Mutating a nanobody against a PadR family regulator

The target is a PadR family transcriptional regulator from an Alphaproteobacteria bacterium: MNVATLCLGILALGDASGYEIKKRFDGPLKRIQQPSFGSIYPALTELTREGLVSCTVHAQEKRPDKKVYSITPAGRAHLKAALQESLPAPDRIHSDFLATMLFSDMLSPDFVARAVKDRIAFYRDMVDHTQCEHPSDAYSGGRAFVHGYARAVCSAAIAYLEAHAAETRQAAEDLRERRSSDATHATQPGDSAP

The starting nanobody, numbered sequentially along its chain, is: QVQLVESGGGLVQAGGSLRLSCTASGRTISDWPVAWFRQAPGKERDRVSAINLWLDLRWYHDSVKGRFTISRDNAKNTVYLQMNSLKPEDTAVYYCAATQILAAYEAEDFDYWGQGTQVTVSS

The predicted pose of the binder on its target:
């Protein structure tokens, strides 16, 4: 999704400066996209020129003037049309974790165990930040869908990683037992071949 | 099942101020879109101001920008509308509305409504 459409989406939820839009993508919306200031400000300029947002300048005592943007009726219509123009493209997955795990058979079992444990903690933190006090009451509509989807994906990933961590621990235990057995027995012709 | 109760309406001279309150009970609405609508006799309900409590973003109709301020107190499950520099044209019944629909805008998008509070601005 292009940055202009993302900015319109935020402004449909309320008036904001480019800084305030950026902060929403750094915080509560960080799993959707994280556009830069270098892309946000040109997008807002273009949206203003097209009449899709309006801009009001507010003087500030200790900072440059604050530009506050408001979505226009034309901007709301444009957002609705842009979101429906085509079906969403397939997700592009960029995962250093999966790339690392692809080559995990080249890595020490201890490193793999640490990486898996760290990734479980990452997903648990994400689930905690998407919790509600009462799931049936906290969200509805699009937000409830996104929240429920995210929880389902994170929960499935945690389940898989926990099972993998158990398998890794068992494999490491088996290896240590073999190494310890080899170290305590001098290799003899009849003993060296299982 | 959310219940909304408005307060703070009344009679005020032109140029005066009022603060409306909308308190929710039943369920926490700390992340919900909340809007103030107003309806003058014989007119449709107009959207005056809104706050997205999830993202802490605010919206104002052009006719009230610079005069009205919407705010929240999550500890009290309350949204406020501070109305300054009131004009006779601001005379209406003011309604608080809430919904879980993220980009709610039209009155029909809102599931829960308060009873309304009368604001009368005399010249």
């Amino acid at each position: 999704m292009n940055v202009a459409t993302l900015c319109l989406g935020i402004l449909a939820l309320g008036d904001a400066s480019g800084y305030e839009i950026k902060k929403r993508f750094d915080g509560p919306l960080k799993r959707i996209q994280q556009p830069s200031f270098g892309s946000i400000y040109p997008a807002l300029t273009e949206l203003t020129r097209e009449g899709l947002v309006s801009c009001t300048v507010h003087a500030q005592e200790k900072r440059p003037d604050k530009k506050v943007y408001s979505i226009t009726p034309a901007g709301r219509a444009h957002l609705k049309a842009a979101l429906q123009e085509s079906l969403p493209a397939p997700d592009r997955i960029h995962s250093d974790f999966l790339a690392t795990m692809l080559f995990s058979d080249m890595l020490s079992p201890d490193f793999v165990a640490r990486a898996v444990k760290d990734r479980i903690a990452f997903y648990r933190d994400m689930v905690d930040h998407t919790q509600c006090e009462h799931p049936s009451d906290a969200y509805s509509g699009g937000r409830a869908f996104v929240h429920g989807y995210a929880r389902a994906v994170c929960s499935a990933a945690i389940a898989y990683l926990e099972a993998h961590a158990a398998e890794t621990r068992q494999a490491a235990e088996d290896l240590r037992e073999r190494r310890s057995s080899d170290a305590t027995h001098a290799t003899q012709p009849g003993d060296s071949a299982p | 099942q959310v219940q909304l109760v408005e307060s703070g309406g009344g009679l005020v001279q032109a140029g005066g101020s009022l603060r409306l309150s909308c308190t929710a009970s039943g369920r926490t609405i700390s992340d919900w879109p909340v809007a103030w609508f107003r309806q003058a006799p014989g007119k449709e309900r107009d959207r005056v101001s809104a706050i997205n409590l999830w993202l802490d973003l605010r919206w104002y109709h052009d006719s009230v920008k610079g005069r009205f301020t919407i705010s929240r107190d999550n500890a009290k499950n309350t949204v406020y509308l501070q109305m300054n520099s009131l004009k006779p044209e601001d005379t209406a019944v003011y309604y608080c509305a809430a919904t879980q629909i993220l980009a709610a805008y039209e009155a029909e998008d809102f599931d829960y409504w308060g009873q309304g509070t009368q604001v009368t601005v005399s010249s």

All structures and changes in binding described here are computed predictions, not measurements.

Variant 1. Two neighbouring CDR3 residues change together, through p.Ala107Pro and p.Glu108Ser. Neither Ala107 nor Glu108 keeps up any contact with the target. Predicted binding is stronger than for the starting design, and this variant becomes the running best. The new residues also stay clear of the target, so contacts do not explain the gain. Proline may stiffen the loop, or losing the glutamate's charge may help, but the two effects cannot be separated.

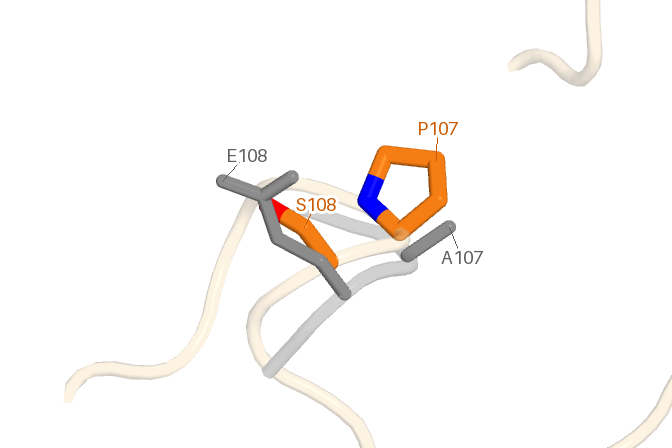
Close-up of p.Ala107Pro and p.Glu108Ser, with old side chains gray and new ones orange; target residues, blue in these close-ups, are too distant to appear here. Here and below, any dashes link polar atoms that lie close in one sampled model; the text counts only contacts that most of the models share.

Variant 2. In CDR2, p.Leu57Tyr replaces a leucine that rests against the target's Leu13 and Gly14, where a helix gives way to a loop. Predicted binding is much weaker. The complex can no longer be modelled with confidence, so there are no tyrosine contacts to trust. A plausible reading is that leucine fits this surface closely and a long, rigid ring cannot take its place.

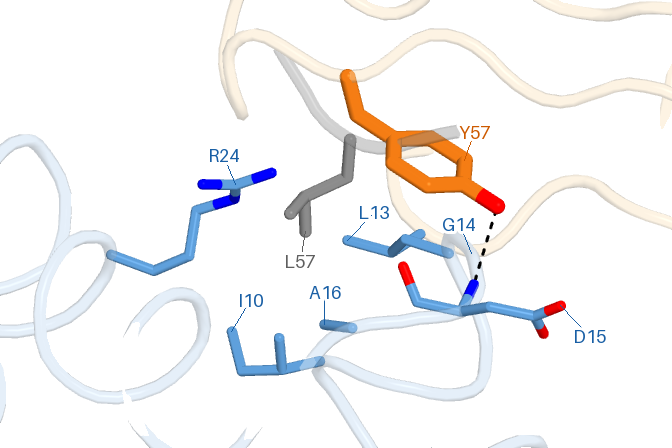
Position 57 with p.Leu57Tyr, beside target residues Ile10, Leu13, Gly14, Asp15, Ala16 and Arg24.

Variant 3. This variant pairs p.Asp31Leu in CDR1 with p.Tyr105Phe in CDR3. Asp31 forms a salt bridge and a backbone hydrogen bond with the target's Arg143, while Tyr105 lies against the target's Arg76. Together the mutations make predicted binding far weaker, and the nanobody finds no reliable placement. Leucine puts a nonpolar group where Arg143 had a polar partner, and phenylalanine keeps the ring but loses the hydroxyl. Either change, or both, could be responsible.

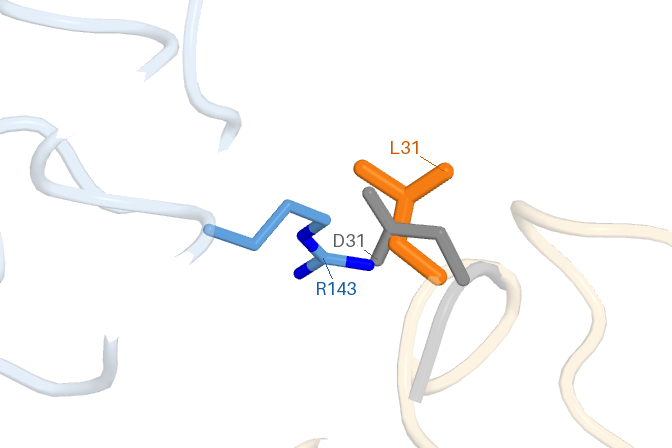
The p.Asp31Leu mutation next to the target's Arg143, with the variant superimposed on the earlier complex.

Variant 4. With p.Leu57Phe, the leucine that covers the target's Leu13 and Gly14 becomes a purely hydrocarbon aromatic residue. Predicted binding is again much weaker, and the binding arrangement is uncertain. Since phenylalanine fares as poorly as tyrosine, the hydroxyl is unlikely to be the main problem. The site seems to care about shape as well as hydrophobicity.

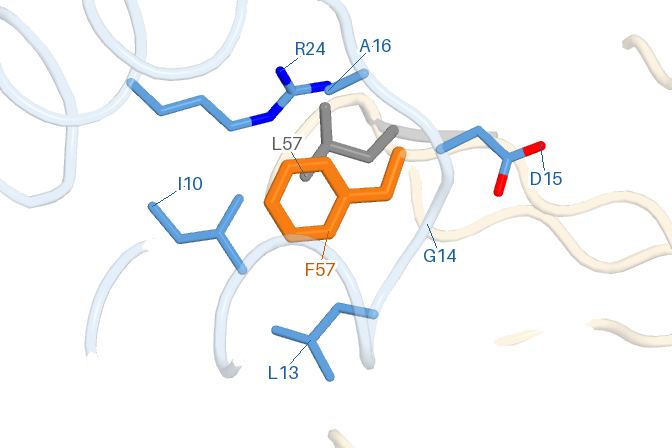
The p.Leu57Phe mutation among the target's Ile10, Leu13, Gly14, Asp15, Ala16 and Arg24.

Variant 5. The CDR3 mutation p.Ala103Tyr enlarges a residue that only grazes the target's Leu13 and Arg76. The result is far weaker predicted binding, with no dependable model of the complex. Both target residues belong to helices, and the nanobody's Leu102 and Tyr105 already lean on them. There is probably room for a methyl group at this spot but not for a phenol ring.

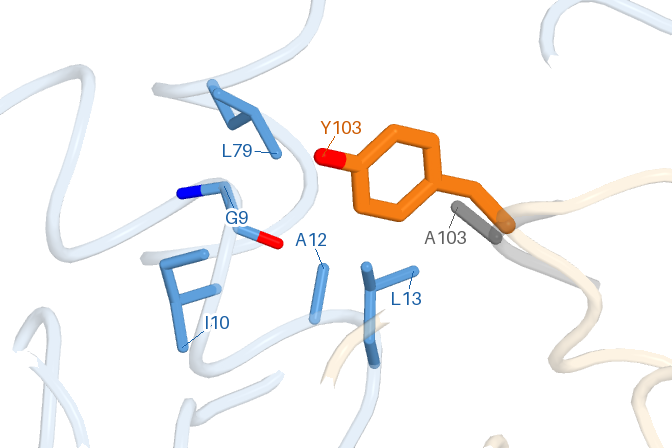
The p.Ala103Tyr mutation, overlaid on the earlier complex, with target residues Gly9, Ile10, Ala12, Leu13 and Leu79.

Variant 6. Here p.Asp31Asn is combined with p.Leu57Ala. The aspartate is the charged partner of the target's Arg143, and the leucine sits on the target's Leu13 and Gly14. Predicted binding becomes much weaker, and the model does not settle on a convincing complex. One mutation removes a charge and the other removes most of a hydrophobic side chain. With two separate parts of the interface altered, the loss cannot be assigned to either.

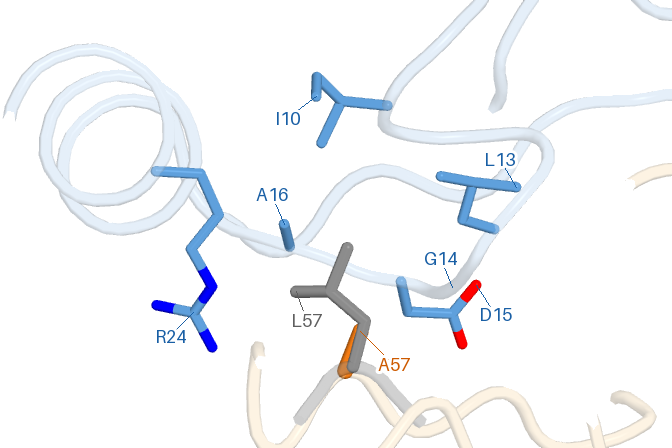
The p.Leu57Ala mutation, superimposed on the earlier complex, near the target's Ile10, Leu13, Gly14, Asp15, Ala16 and Arg24.

Variant 7. The mutation p.Arg58Tyr falls on a CDR2 residue whose main chain hydrogen-bonds to the main chain of the target's Asp15. Predicted binding is far weaker, and where the nanobody sits becomes unclear. Tyrosine could in principle make the same backbone bond, so that contact alone does not explain the result. Arginine may help maintain the local conformation, or its positive charge may suit the neighbourhood of the acidic Asp15.

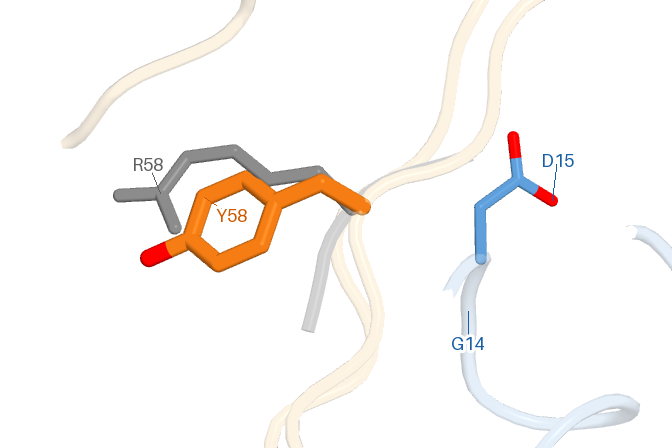
The p.Arg58Tyr mutation, laid over the earlier complex, beside the target's Gly14 and Asp15.

Variant 8. Now p.Asp31Asn is made on its own, changing the residue that holds the target's Arg143 through a salt bridge and a backbone hydrogen bond. This gives much weaker predicted binding and no trustworthy complex. Asparagine is nearly the same size as aspartate but neutral, which suggests that this particular design leans on the charge pair, although a different sequence need not. It also means that variant 6 says little about alanine at position 57.

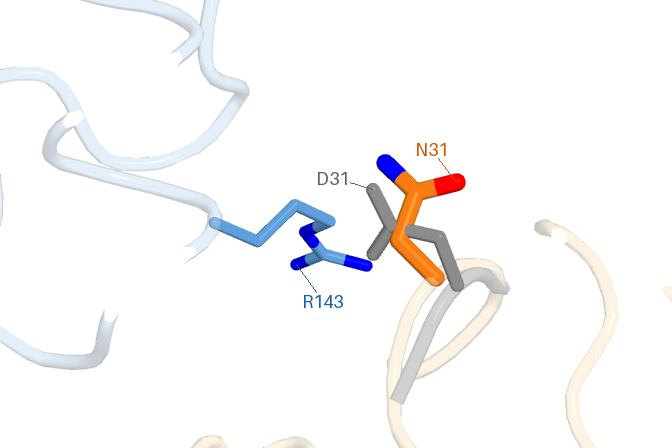
The p.Asp31Asn mutation and the target's Arg143, with the variant placed on the earlier complex.

Variant 9. Toward the end of CDR3, p.Phe110Tyr adds a hydroxyl to a ring that has no lasting contact with the target. Predicted binding is stronger, and Tyr110 joins Pro107 and Ser108 in the running best. The tyrosine does not engage the target either. Any benefit is presumably indirect, perhaps through the way CDR3 is held against the body of the nanobody.

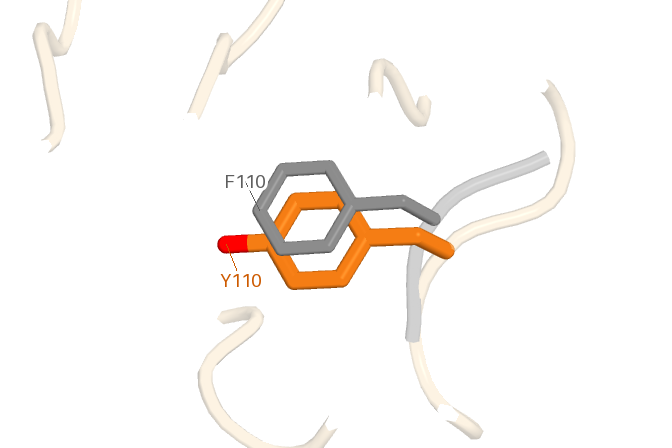
Close-up of p.Phe110Tyr, with no target residue near enough to be drawn.

Variant 10. The mutations are p.Asp56Asn in CDR2 and p.Tyr105Ile in CDR3. Asp56 hydrogen-bonds through its backbone to the target's Arg24, and Tyr105 is in contact with the target's Arg76. For this pair, predicted binding is far weaker and the docking is unreliable. Asparagine removes a negative charge near one arginine, and isoleucine removes a flat ring from beside the other. Both variants that replace Tyr105 do badly, but each carries a second mutation, so its own importance remains uncertain.

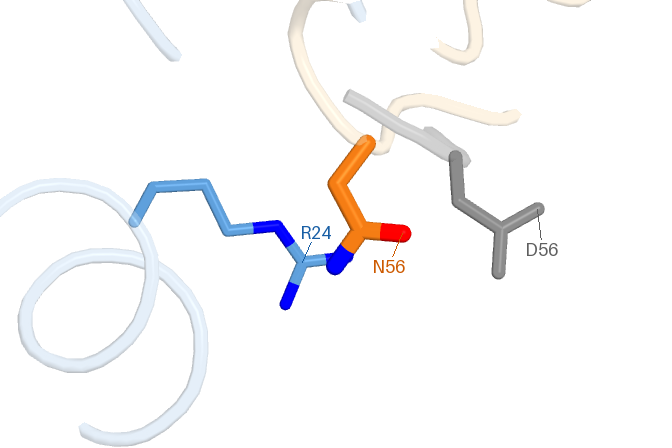
The p.Asp56Asn mutation beside the target's Arg24, overlaid on the earlier complex.

Variant 11. With p.Leu57Gly, the side chain that meets the target's Leu13 and Gly14 is removed altogether. Much weaker predicted binding follows, without a well-defined complex. Glycine offers nothing to cover that surface and may also loosen CDR2, whose neighbouring residues make backbone hydrogen bonds to the target. Taken with the aromatic variants, this suggests that too little side chain is as damaging as too much.

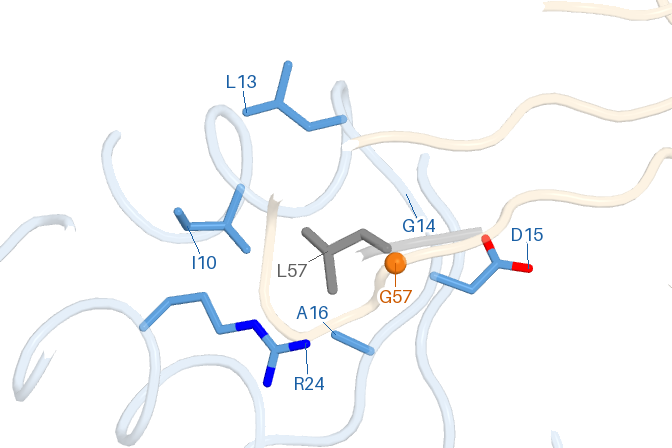
The p.Leu57Gly mutation, placed on the earlier complex, with the target's Ile10, Leu13, Gly14, Asp15, Ala16 and Arg24.

Variant 12. In CDR1, p.Pro33Ala replaces a proline that lies two residues from Asp31 and makes no persistent contact with the target. The variant shows stronger predicted binding, so Ala33 is carried into the running best. Alanine adds no target contact that would account for this. It restores a backbone NH and lifts the constraint of the proline ring while staying small, which might let CDR1 settle more comfortably.

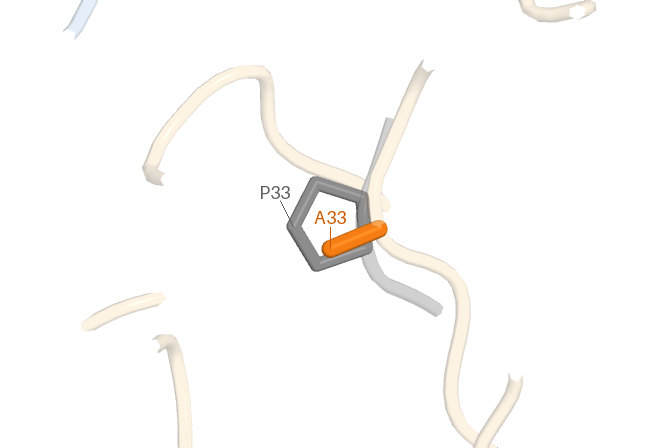
Close-up of p.Pro33Ala, with no target residue within drawing range.

Variant 13. The mutation p.Leu57Ile swaps leucine for its isomer. In the current running best, Leu57 touches the target's Arg24 as well as Leu13 and Gly14. Predicted binding is weaker, though the loss is smaller than with the other replacements here. Isoleucine reaches the same three target residues, so the difference probably lies in the quality of the fit. Its branch sits closer to the backbone, which may alter the packing or strain the loop.

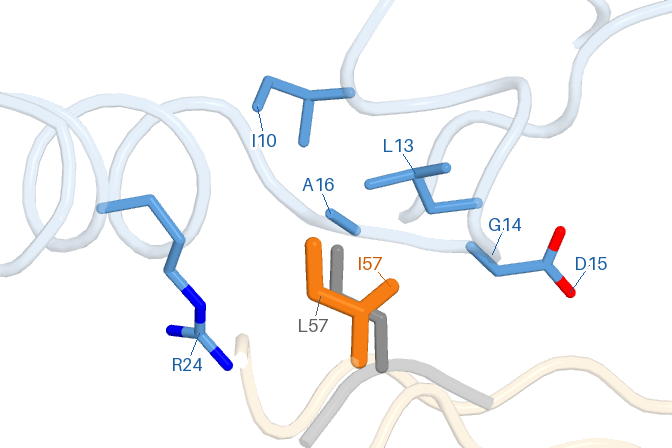
The p.Leu57Ile mutation against target residues Ile10, Leu13, Gly14, Asp15, Ala16 and Arg24.

Variant 14. This variant combines p.Ala33Leu with p.Tyr110Phe, which restores the original residue at position 110. Neither Ala33 nor Tyr110 is in regular contact with the target. The pair gives weaker predicted binding. Leu33 and Phe110 are likewise away from the target, leaving contacts no help as an explanation. Undoing the gain of variant 9 could be enough, and leucine may also be too bulky at position 33, but the shares are unknown.

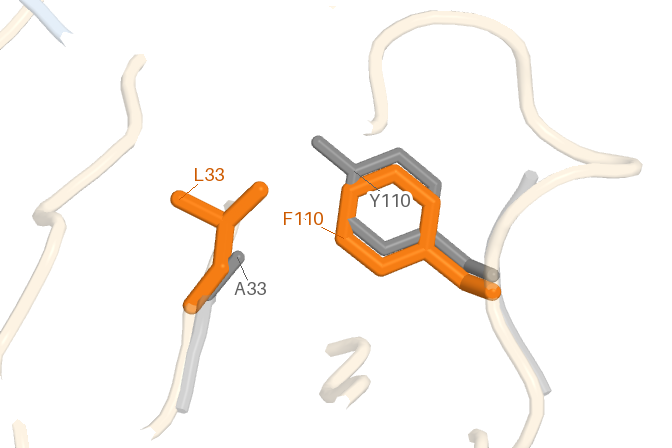
Close-up of p.Ala33Leu and p.Tyr110Phe, with no target residue close enough to show.

Variant 15. Here p.Asp31Asn is paired with p.Tyr110Phe. In the running best, Asp31 presses against the target's Arg143 and forms a salt bridge with it, while Tyr110 stays off the target. Predicted binding is essentially unchanged, and the running best is kept. Asn31 still lies against Arg143 and now hydrogen-bonds to it, and Phe110 makes no steady contact. Elsewhere, the nanobody's Gln100 gains a hydrogen bond to the target's Asp137. This sequence differs from variant 8 only in having alanine instead of proline at position 33, yet it fares far better. The salt bridge therefore appears dispensable when Ala33 is present, perhaps because CDR1 can adjust to let a hydrogen bond serve instead.

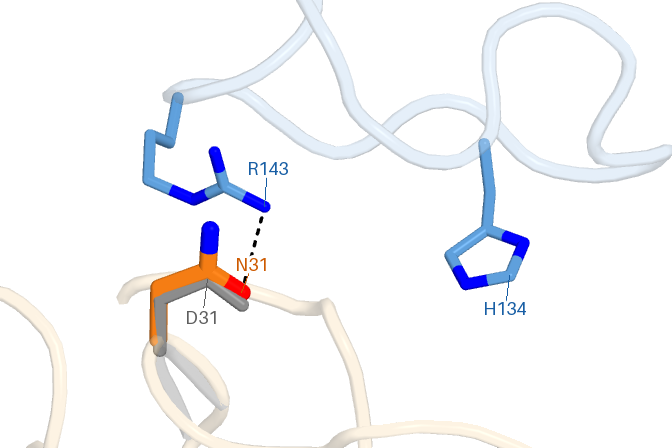
The p.Asp31Asn mutation with the target's His134 and Arg143.

The best design overall is variant 12, which carries p.Pro33Ala, p.Ala107Pro, p.Glu108Ser and p.Phe110Tyr. Its predicted binding is much stronger than that of the starting nanobody, although the modelled interface is only moderately confident.

Its sequence is: QVQLVESGGGLVQAGGSLRLSCTASGRTISDWAVAWFRQAPGKERDRVSAINLWLDLRWYHDSVKGRFTISRDNAKNTVYLQMNSLKPEDTAVYYCAATQILAAYEPSDYDYWGQGTQVTVSS

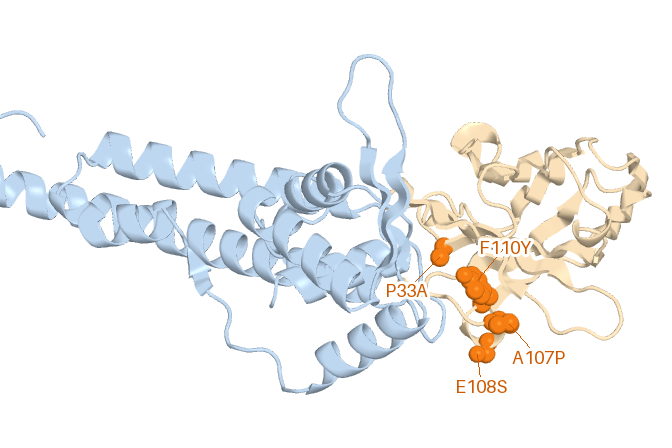
The whole final complex, with the target pale blue, the nanobody pale orange and the side chains that differ from the start as orange spheres.

For this target, the predictions favor keeping the CDR2 contact surface intact. The nanobody's Leu57 covers the target's Leu13, Gly14 and Arg24, and leucine is the preferred side chain: isoleucine does worse, and aromatic rings or glycine far worse. Arg58, whose backbone pairs with the target's Asp15, is better kept than changed to tyrosine. Leu55 and Asp56 make backbone hydrogen bonds to the target's Arg24, and Trp54 lies on its Pro28, Leu29 and Arg143, though none of these three nanobody residues is mutated alone.

In CDR1, the predictions favor a polar partner for the target's Arg143 at position 31. Aspartate is the safer choice, with asparagine tolerated only in a variant that has Ala33. In CDR3, they favor keeping position 103 small, between Leu102 on the target's Leu13 and Tyr105 on its Arg76. The nanobody's Arg27 also forms a salt bridge with the target's Asp137, and its framework Lys65 hydrogen-bonds to the target's Ser70. Framework Arg47 sits near the like-charged Arg76 of the target, a possible liability that remains untested.

All the predicted gains come from loop residues with no steady target contact: Ala33, Tyr110, and Pro107 with Ser108. The approach the predictions favor is to refine the loops at such positions and avoid large changes in size where the nanobody already fits closely against the target.